Scientist: The target is a tail terminator from Pseudonocardiaceae, possibly just one domain of it: MTPAADALVVLSKALALHLAEAGLVRFPPASPGAGVPCYVEDFPVRDAPDALVLVRLEQGFPSTDLSGYDTPELRVLVRTAATAGWSAGYELAARIRRAVVGARQQTWAAGTDDEVVVLACDANDAGPVREGTDPAGRPVWAVSITINCLEATA

The starting design is a 68-residue minibinder: GLPPERIKTFSYKADNKKEAFERMLNLLKRHAKNSKKLKGAKVTKSEDGKTIILILEKNGIYLIFIFE

How does it sit?

Colleague: The structures and outcomes here are all computed, so however credible they seem, none is a measurement. The binder's Phe10, on its first strand, lies against the target's Tyr69, Leu119, Ala120 and Asn148, with binder Leu63 and Phe65 nearby. Its helix runs past target Gln105, Val117 and Glu115, and the following loop meets target Gly68, Leu150, Glu151 and Thr153.

Scientist: What does p.Phe10Leu do?

Colleague: It ranks far worse. Leucine is still hydrophobic, but the mutant has no reliable placement. Presumably it cannot cover the target patch around Tyr69 and Leu119 as the broad ring does.

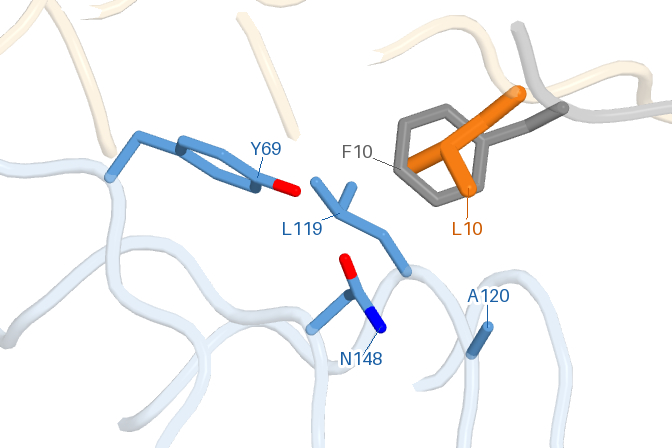
p.Phe10Leu overlaid on the earlier pose by Tyr69, Leu119, Ala120 and Asn148, with the old side chain gray, the new orange and target residues blue. These views use one predicted model apiece and draw its polar contacts as dashes; the description keeps to bonds found in a majority of the models.

Scientist: And p.Lys8Met/p.Ala20Tyr?

Colleague: The predicted effect is strongly negative, and the binding mode becomes uncertain. Lys8 only grazes target Tyr69, while helix residue Ala20 hydrogen-bonds through its backbone to target Gln105. Tyrosine might crowd that approach, but either change could be responsible.

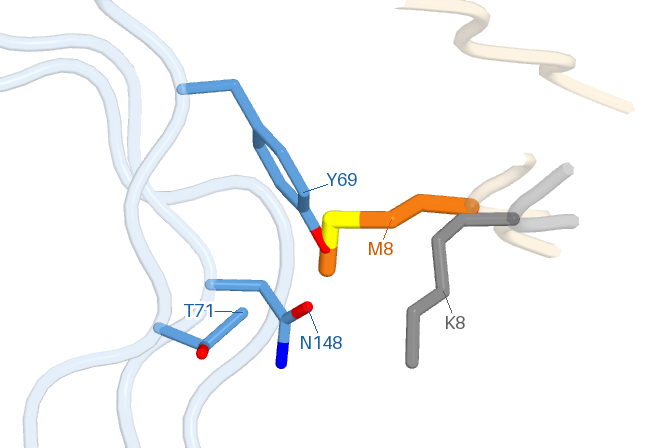
p.Lys8Met overlaid on the earlier pose near target Tyr69, Thr71 and Asn148.

Scientist: How about p.Phe10Ser/p.Asn59Tyr?

Colleague: That ranks worse, without a dependable pose. Small, polar serine replaces the ring beside target Leu119, and a bulky tyrosine replaces the loop asparagine touching target Ser67. Their effects cannot be separated.

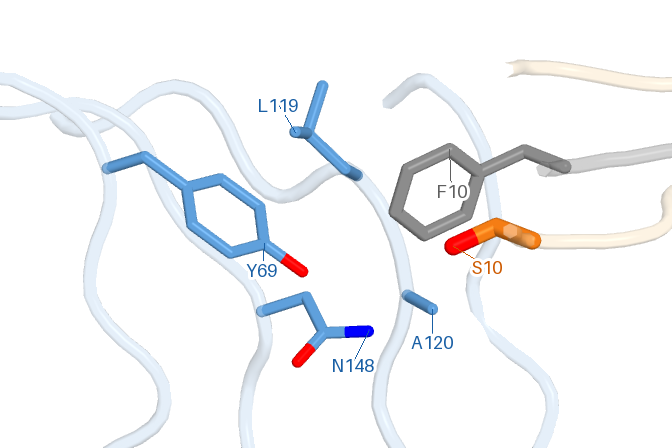
p.Phe10Ser with target Tyr69, Leu119, Ala120 and Asn148.

Scientist: What comes of p.Asn16Asp/p.Asn34Lys?

Colleague: The predicted effect is positive, and this becomes the baseline. Asn34, on the helix, only brushes target Thr153, whereas lysine forms a salt bridge with target Glu115. Loop position 16 has no lasting contact either way. Binder Lys37 and Leu38 lose packing against target Glu151 and Leu150, respectively. The new charge pair plausibly outweighs that, though it is not tested alone.

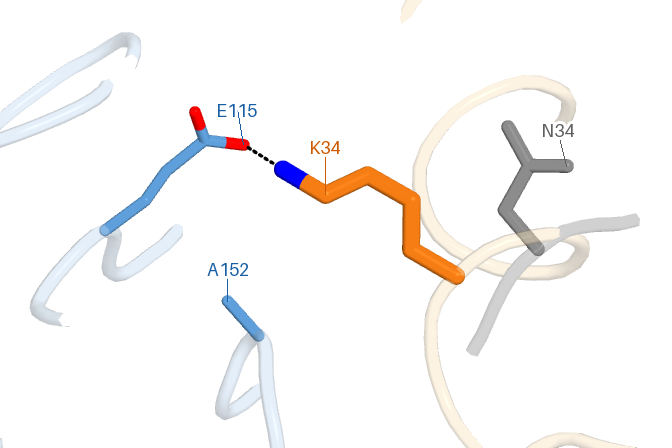
p.Asn34Lys with target Glu115 and Ala152.

Scientist: What about p.Lys36Tyr?

Colleague: It ranks far worse, with no trustworthy pose. This loop lysine makes only glancing contact with target Ala154, so the contacts do not explain the drop.

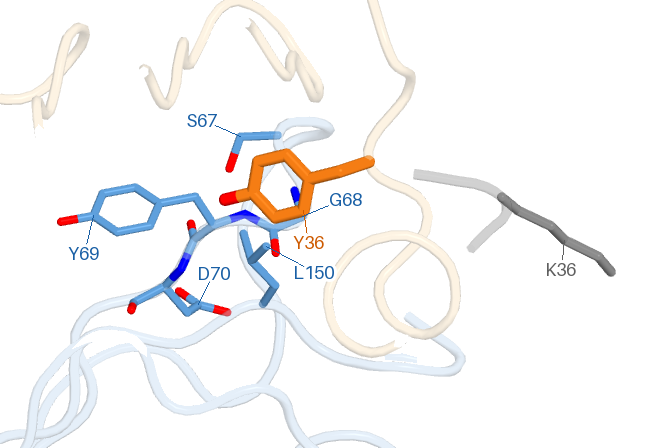
p.Lys36Tyr overlaid on the earlier pose near target Ser67, Gly68, Tyr69, Asp70 and Leu150.

Scientist: How does p.Ala20Ser/p.Arg23Lys/p.Leu27Met fare on the helix?

Colleague: It ranks better, and all three changes are carried forward. Ser20 keeps the backbone hydrogen bond to target Gln105 and adds one through its hydroxyl. Lys23, like the arginine, rests against Gln105 and bonds to its backbone. Met27 trades leucine's contact with target Val117 for Gln105 and Gln106. Together they seem to enclose Gln105 more fully.

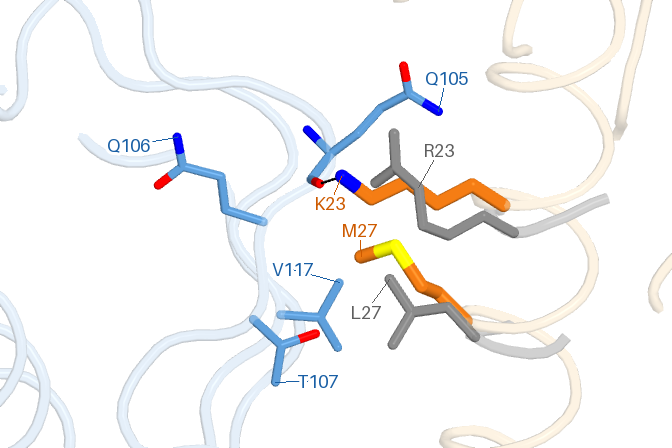
p.Leu27Met and p.Arg23Lys with target Gln105, Gln106, Thr107 and Val117.

Scientist: And p.Phe10His/p.Lys23Glu/p.Ser35Val?

Colleague: The predicted effect is strongly negative, and the pose is unresolved. Histidine offers target Leu119 a smaller, more polar ring. Glutamate cannot donate lysine's hydrogen bond to the target's Gln105 backbone, and valine replaces a loop serine that skims target Thr153. Any of these could contribute.

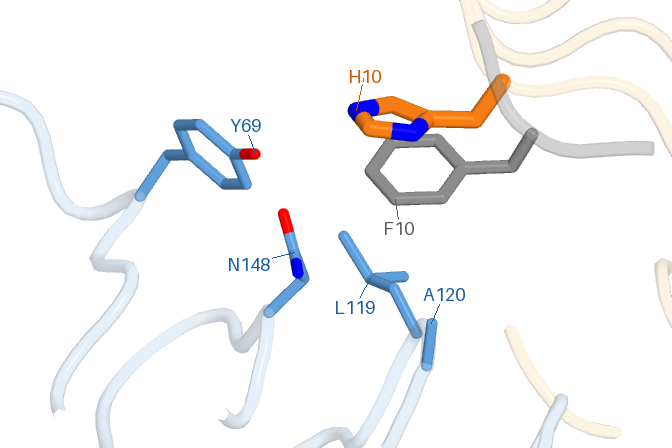
p.Phe10His overlaid on the earlier pose by target Tyr69, Leu119, Ala120 and Asn148.

Scientist: What happens with p.Ser35Leu/p.Lys37Pro?

Colleague: This mutant ranks far worse. Proline gives up Lys37's salt bridge to target Glu151 and its contact with Gly68, while Leu35 merely grazes Gly68 instead of Thr153. Binder Met24 gains target Leu119, but binder His31, Lys34 and Leu38 lose their links to Glu151, Glu115 and Gly68. The changes may reshape the loop and disturb its neighbours.

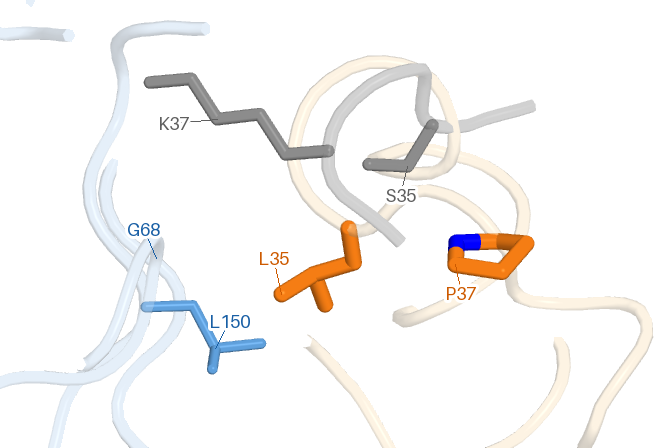
p.Lys37Pro and p.Ser35Leu by target Gly68 and Leu150, with the old binder overlaid on the new pose.

Scientist: And p.Leu38Phe/p.Leu56Ile/p.Phe67Leu?

Colleague: It ranks far worse and cannot be placed reliably. Leu38 lies against target Gly68, where a ring may fit poorly. The strand residues have only marginal contacts, Leu56 with target Ser67 and Tyr69 and Phe67 with target Gln105, so changing them might instead upset the binder's own packing.

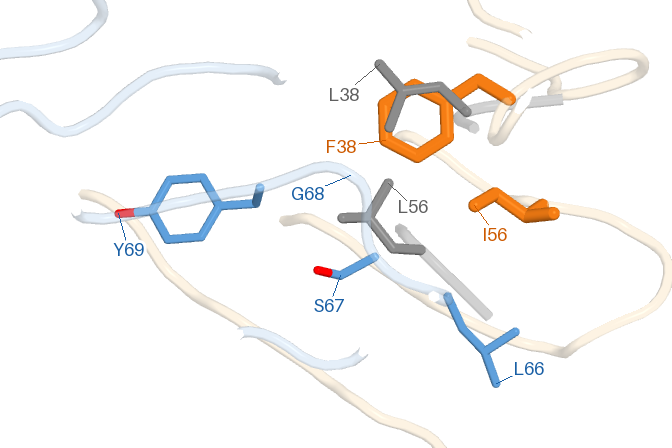
p.Leu38Phe and p.Leu56Ile with target Leu66, Ser67, Gly68 and Tyr69.

Scientist: What does p.Ser20Thr do?

Colleague: The predicted effect is negative. The backbone bond to target Gln105 survives, but the side-chain bond disappears. Threonine's extra methyl probably keeps its hydroxyl from pointing the way serine's does.

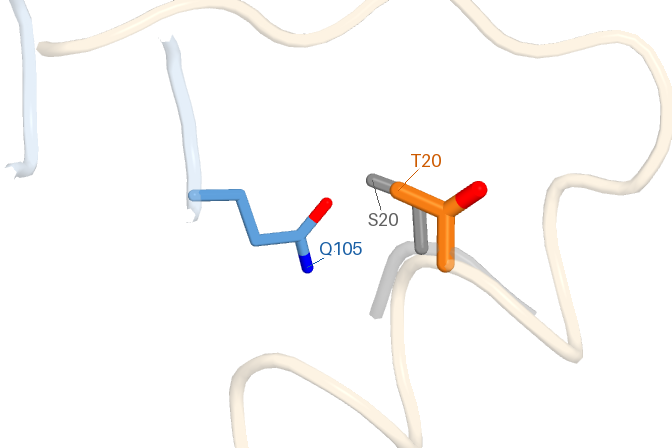
p.Ser20Thr with target Gln105.

Scientist: How about p.Phe10Ala/p.Leu56Phe?

Colleague: That ranks far worse, with no settled binding mode. Alanine would leave the target's Tyr69 and Leu119 patch largely uncovered. A ring at 56, near target Ser67 and Tyr69, evidently does not compensate and may add crowding.

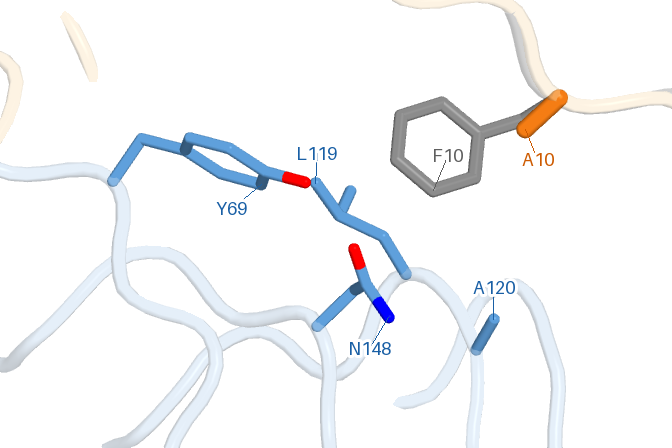
p.Phe10Ala overlaid on the earlier pose by target Tyr69, Leu119, Ala120 and Asn148.

Scientist: And p.Tyr12Lys?

Colleague: Its predicted effect is strongly negative, leaving the pose in doubt. Tyr12, on the first strand, lies against target Arg104 and Gln105 and hydrogen-bonds to the backbone of Leu119. Lysine lacks the ring and hydroxyl, and Arg104 may repel its positive charge.

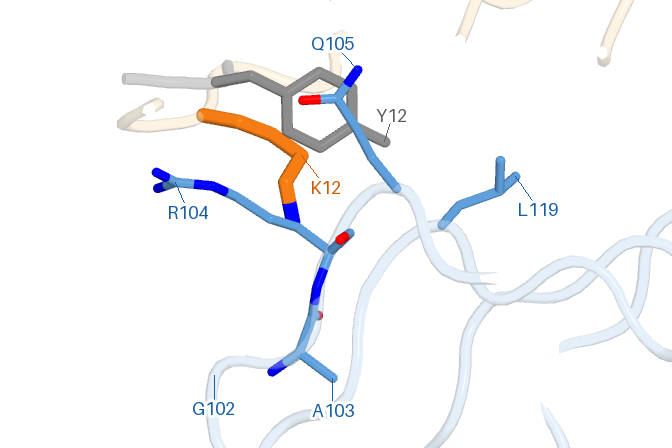
p.Tyr12Lys overlaid on the earlier pose by target Gly102, Ala103, Arg104, Gln105 and Leu119.

Scientist: What comes of p.Ser35Lys/p.Phe65Tyr?

Colleague: The pair ranks far worse. Position 35 still only brushes target Thr153. Tyr65, on the last strand, keeps target Leu119 and adds packing and a hydrogen bond with Asn148. But the binder shifts: its Ser11 gains a backbone bond to target Arg104, while its Phe10, Lys34 and Leu38 lose target Tyr69, Glu115 and Gly68. The new bonds apparently cost more than they return.

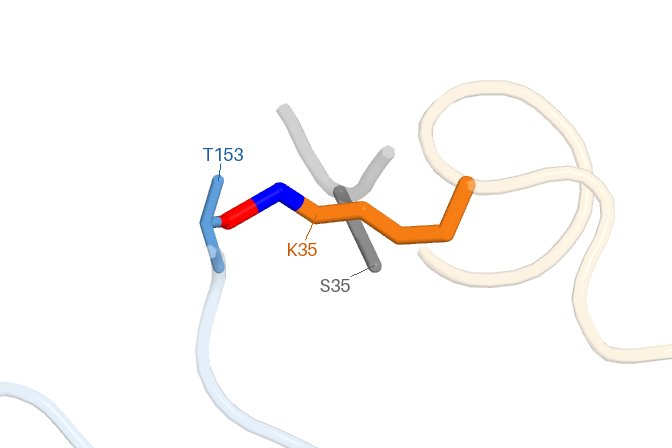
p.Ser35Lys with target Thr153.

Scientist: What about p.His31Val?

Colleague: It ranks better and becomes the baseline. His31, on the helix, contacts target Val117 and Leu150 and bonds to the Glu151 backbone, whereas valine only skims Val117, Glu151 and Ala152. However, binder Ser35 now bonds to that backbone and rests on target Ala152, and binder Met27 reaches Val117. The smaller side chain seems to let its neighbours settle closer.

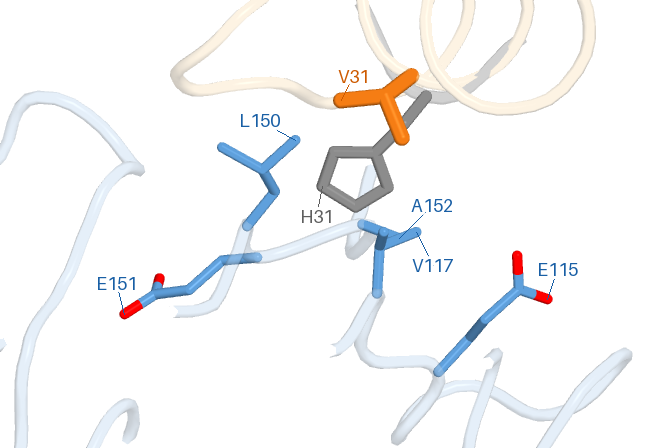
p.His31Val with target Glu115, Val117, Leu150, Glu151 and Ala152.

Scientist: And p.Leu38Met/p.Asn59Pro?

Colleague: The predicted effect is negative. Both loop positions keep their target partners, Gly68 and Leu150 for 38, and Asp65 and Ser67 for 59. Binder Val31 gains packing on target Ala152, but binder Ser35 loses it, and Lys36 loses a backbone-to-backbone bond with target Thr153. That suggests a slightly displaced loop.

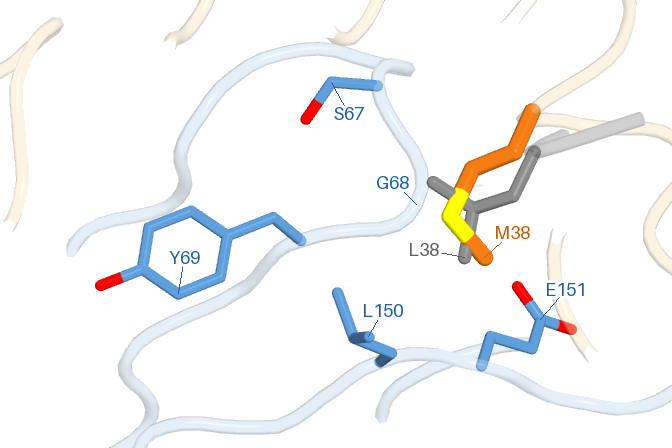
p.Leu38Met with target Ser67, Gly68, Tyr69, Leu150 and Glu151.

Scientist: How does p.Lys18Glu/p.Leu38Met fare?

Colleague: It ranks far worse, and its placement is unreliable. Helix residue Lys18 has no persistent target contact, so any effect of reversing its charge is probably indirect. Position 38 directly faces target Gly68 and Leu150, but this pair cannot apportion blame.

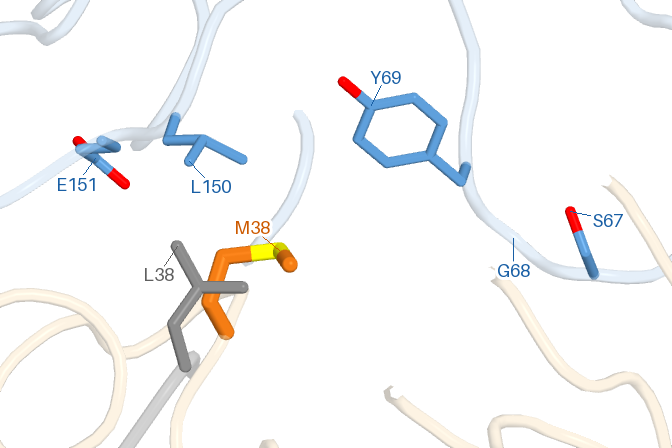
p.Leu38Met with target Ser67, Gly68, Tyr69, Leu150 and Glu151.

Scientist: And p.Leu38Met alone?

Colleague: It ranks far worse, again without a credible pose, so this change is enough to do harm. Branched leucine may fit against target Gly68 and Leu150 better than flexible methionine. The contacts do not explain why the drop is milder alongside Pro59.

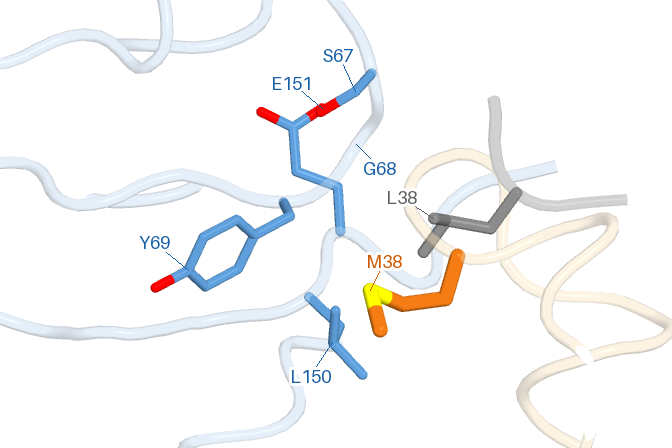
p.Leu38Met overlaid on the earlier pose by target Ser67, Gly68, Tyr69, Leu150 and Glu151.

Scientist: Which design comes out best overall?

Colleague: The one carrying p.Asn16Asp/p.Ala20Ser/p.Arg23Lys/p.Leu27Met/p.His31Val/p.Asn34Lys. It ranks far better than the start, and its interface is predicted with confidence.

Its sequence is: GLPPERIKTFSYKADDKKESFEKMLNMLKRVAKKSKKLKGAKVTKSEDGKTIILILEKNGIYLIFIFE

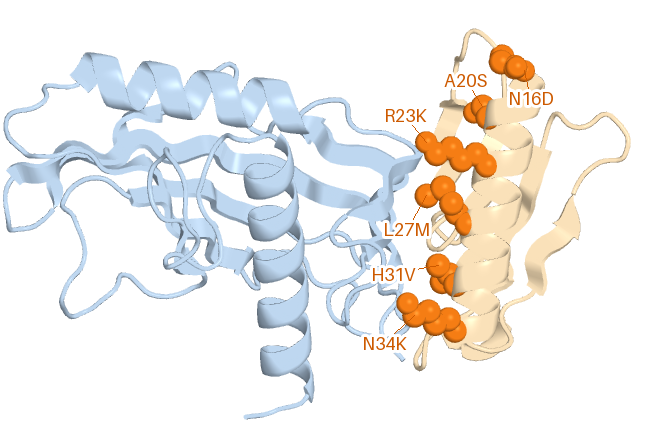
The final complex, with the target pale blue, the binder pale orange and side chains that differ from the start as orange spheres.

Scientist: So what does this target want from a binder?

Colleague: The predictions favor aromatic side chains on the first strand: Phe10 over the target's Tyr69 and Leu119, and Tyr12 beside its Arg104. Binder Ile61, Leu63 and Phe65 extend that hydrophobic surface. On the helix, they favor Ser20, Lys23, Met24 and Met27 around target Gln105, a compact valine at 31, and positive charges at 30 and 34 facing target Glu115. In the loop, they favor Ser35 and Lys36 bonding to the target's backbone, Lys37 paired with target Glu151, and Leu38 against target Gly68 and Leu150.

They disfavor smaller or more polar residues at binder position 10, lysine at 12, threonine at 20, tyrosine at 36 and methionine at 38. Proline at 37 and tyrosine at 65 are also suspect, although each appears only alongside another change.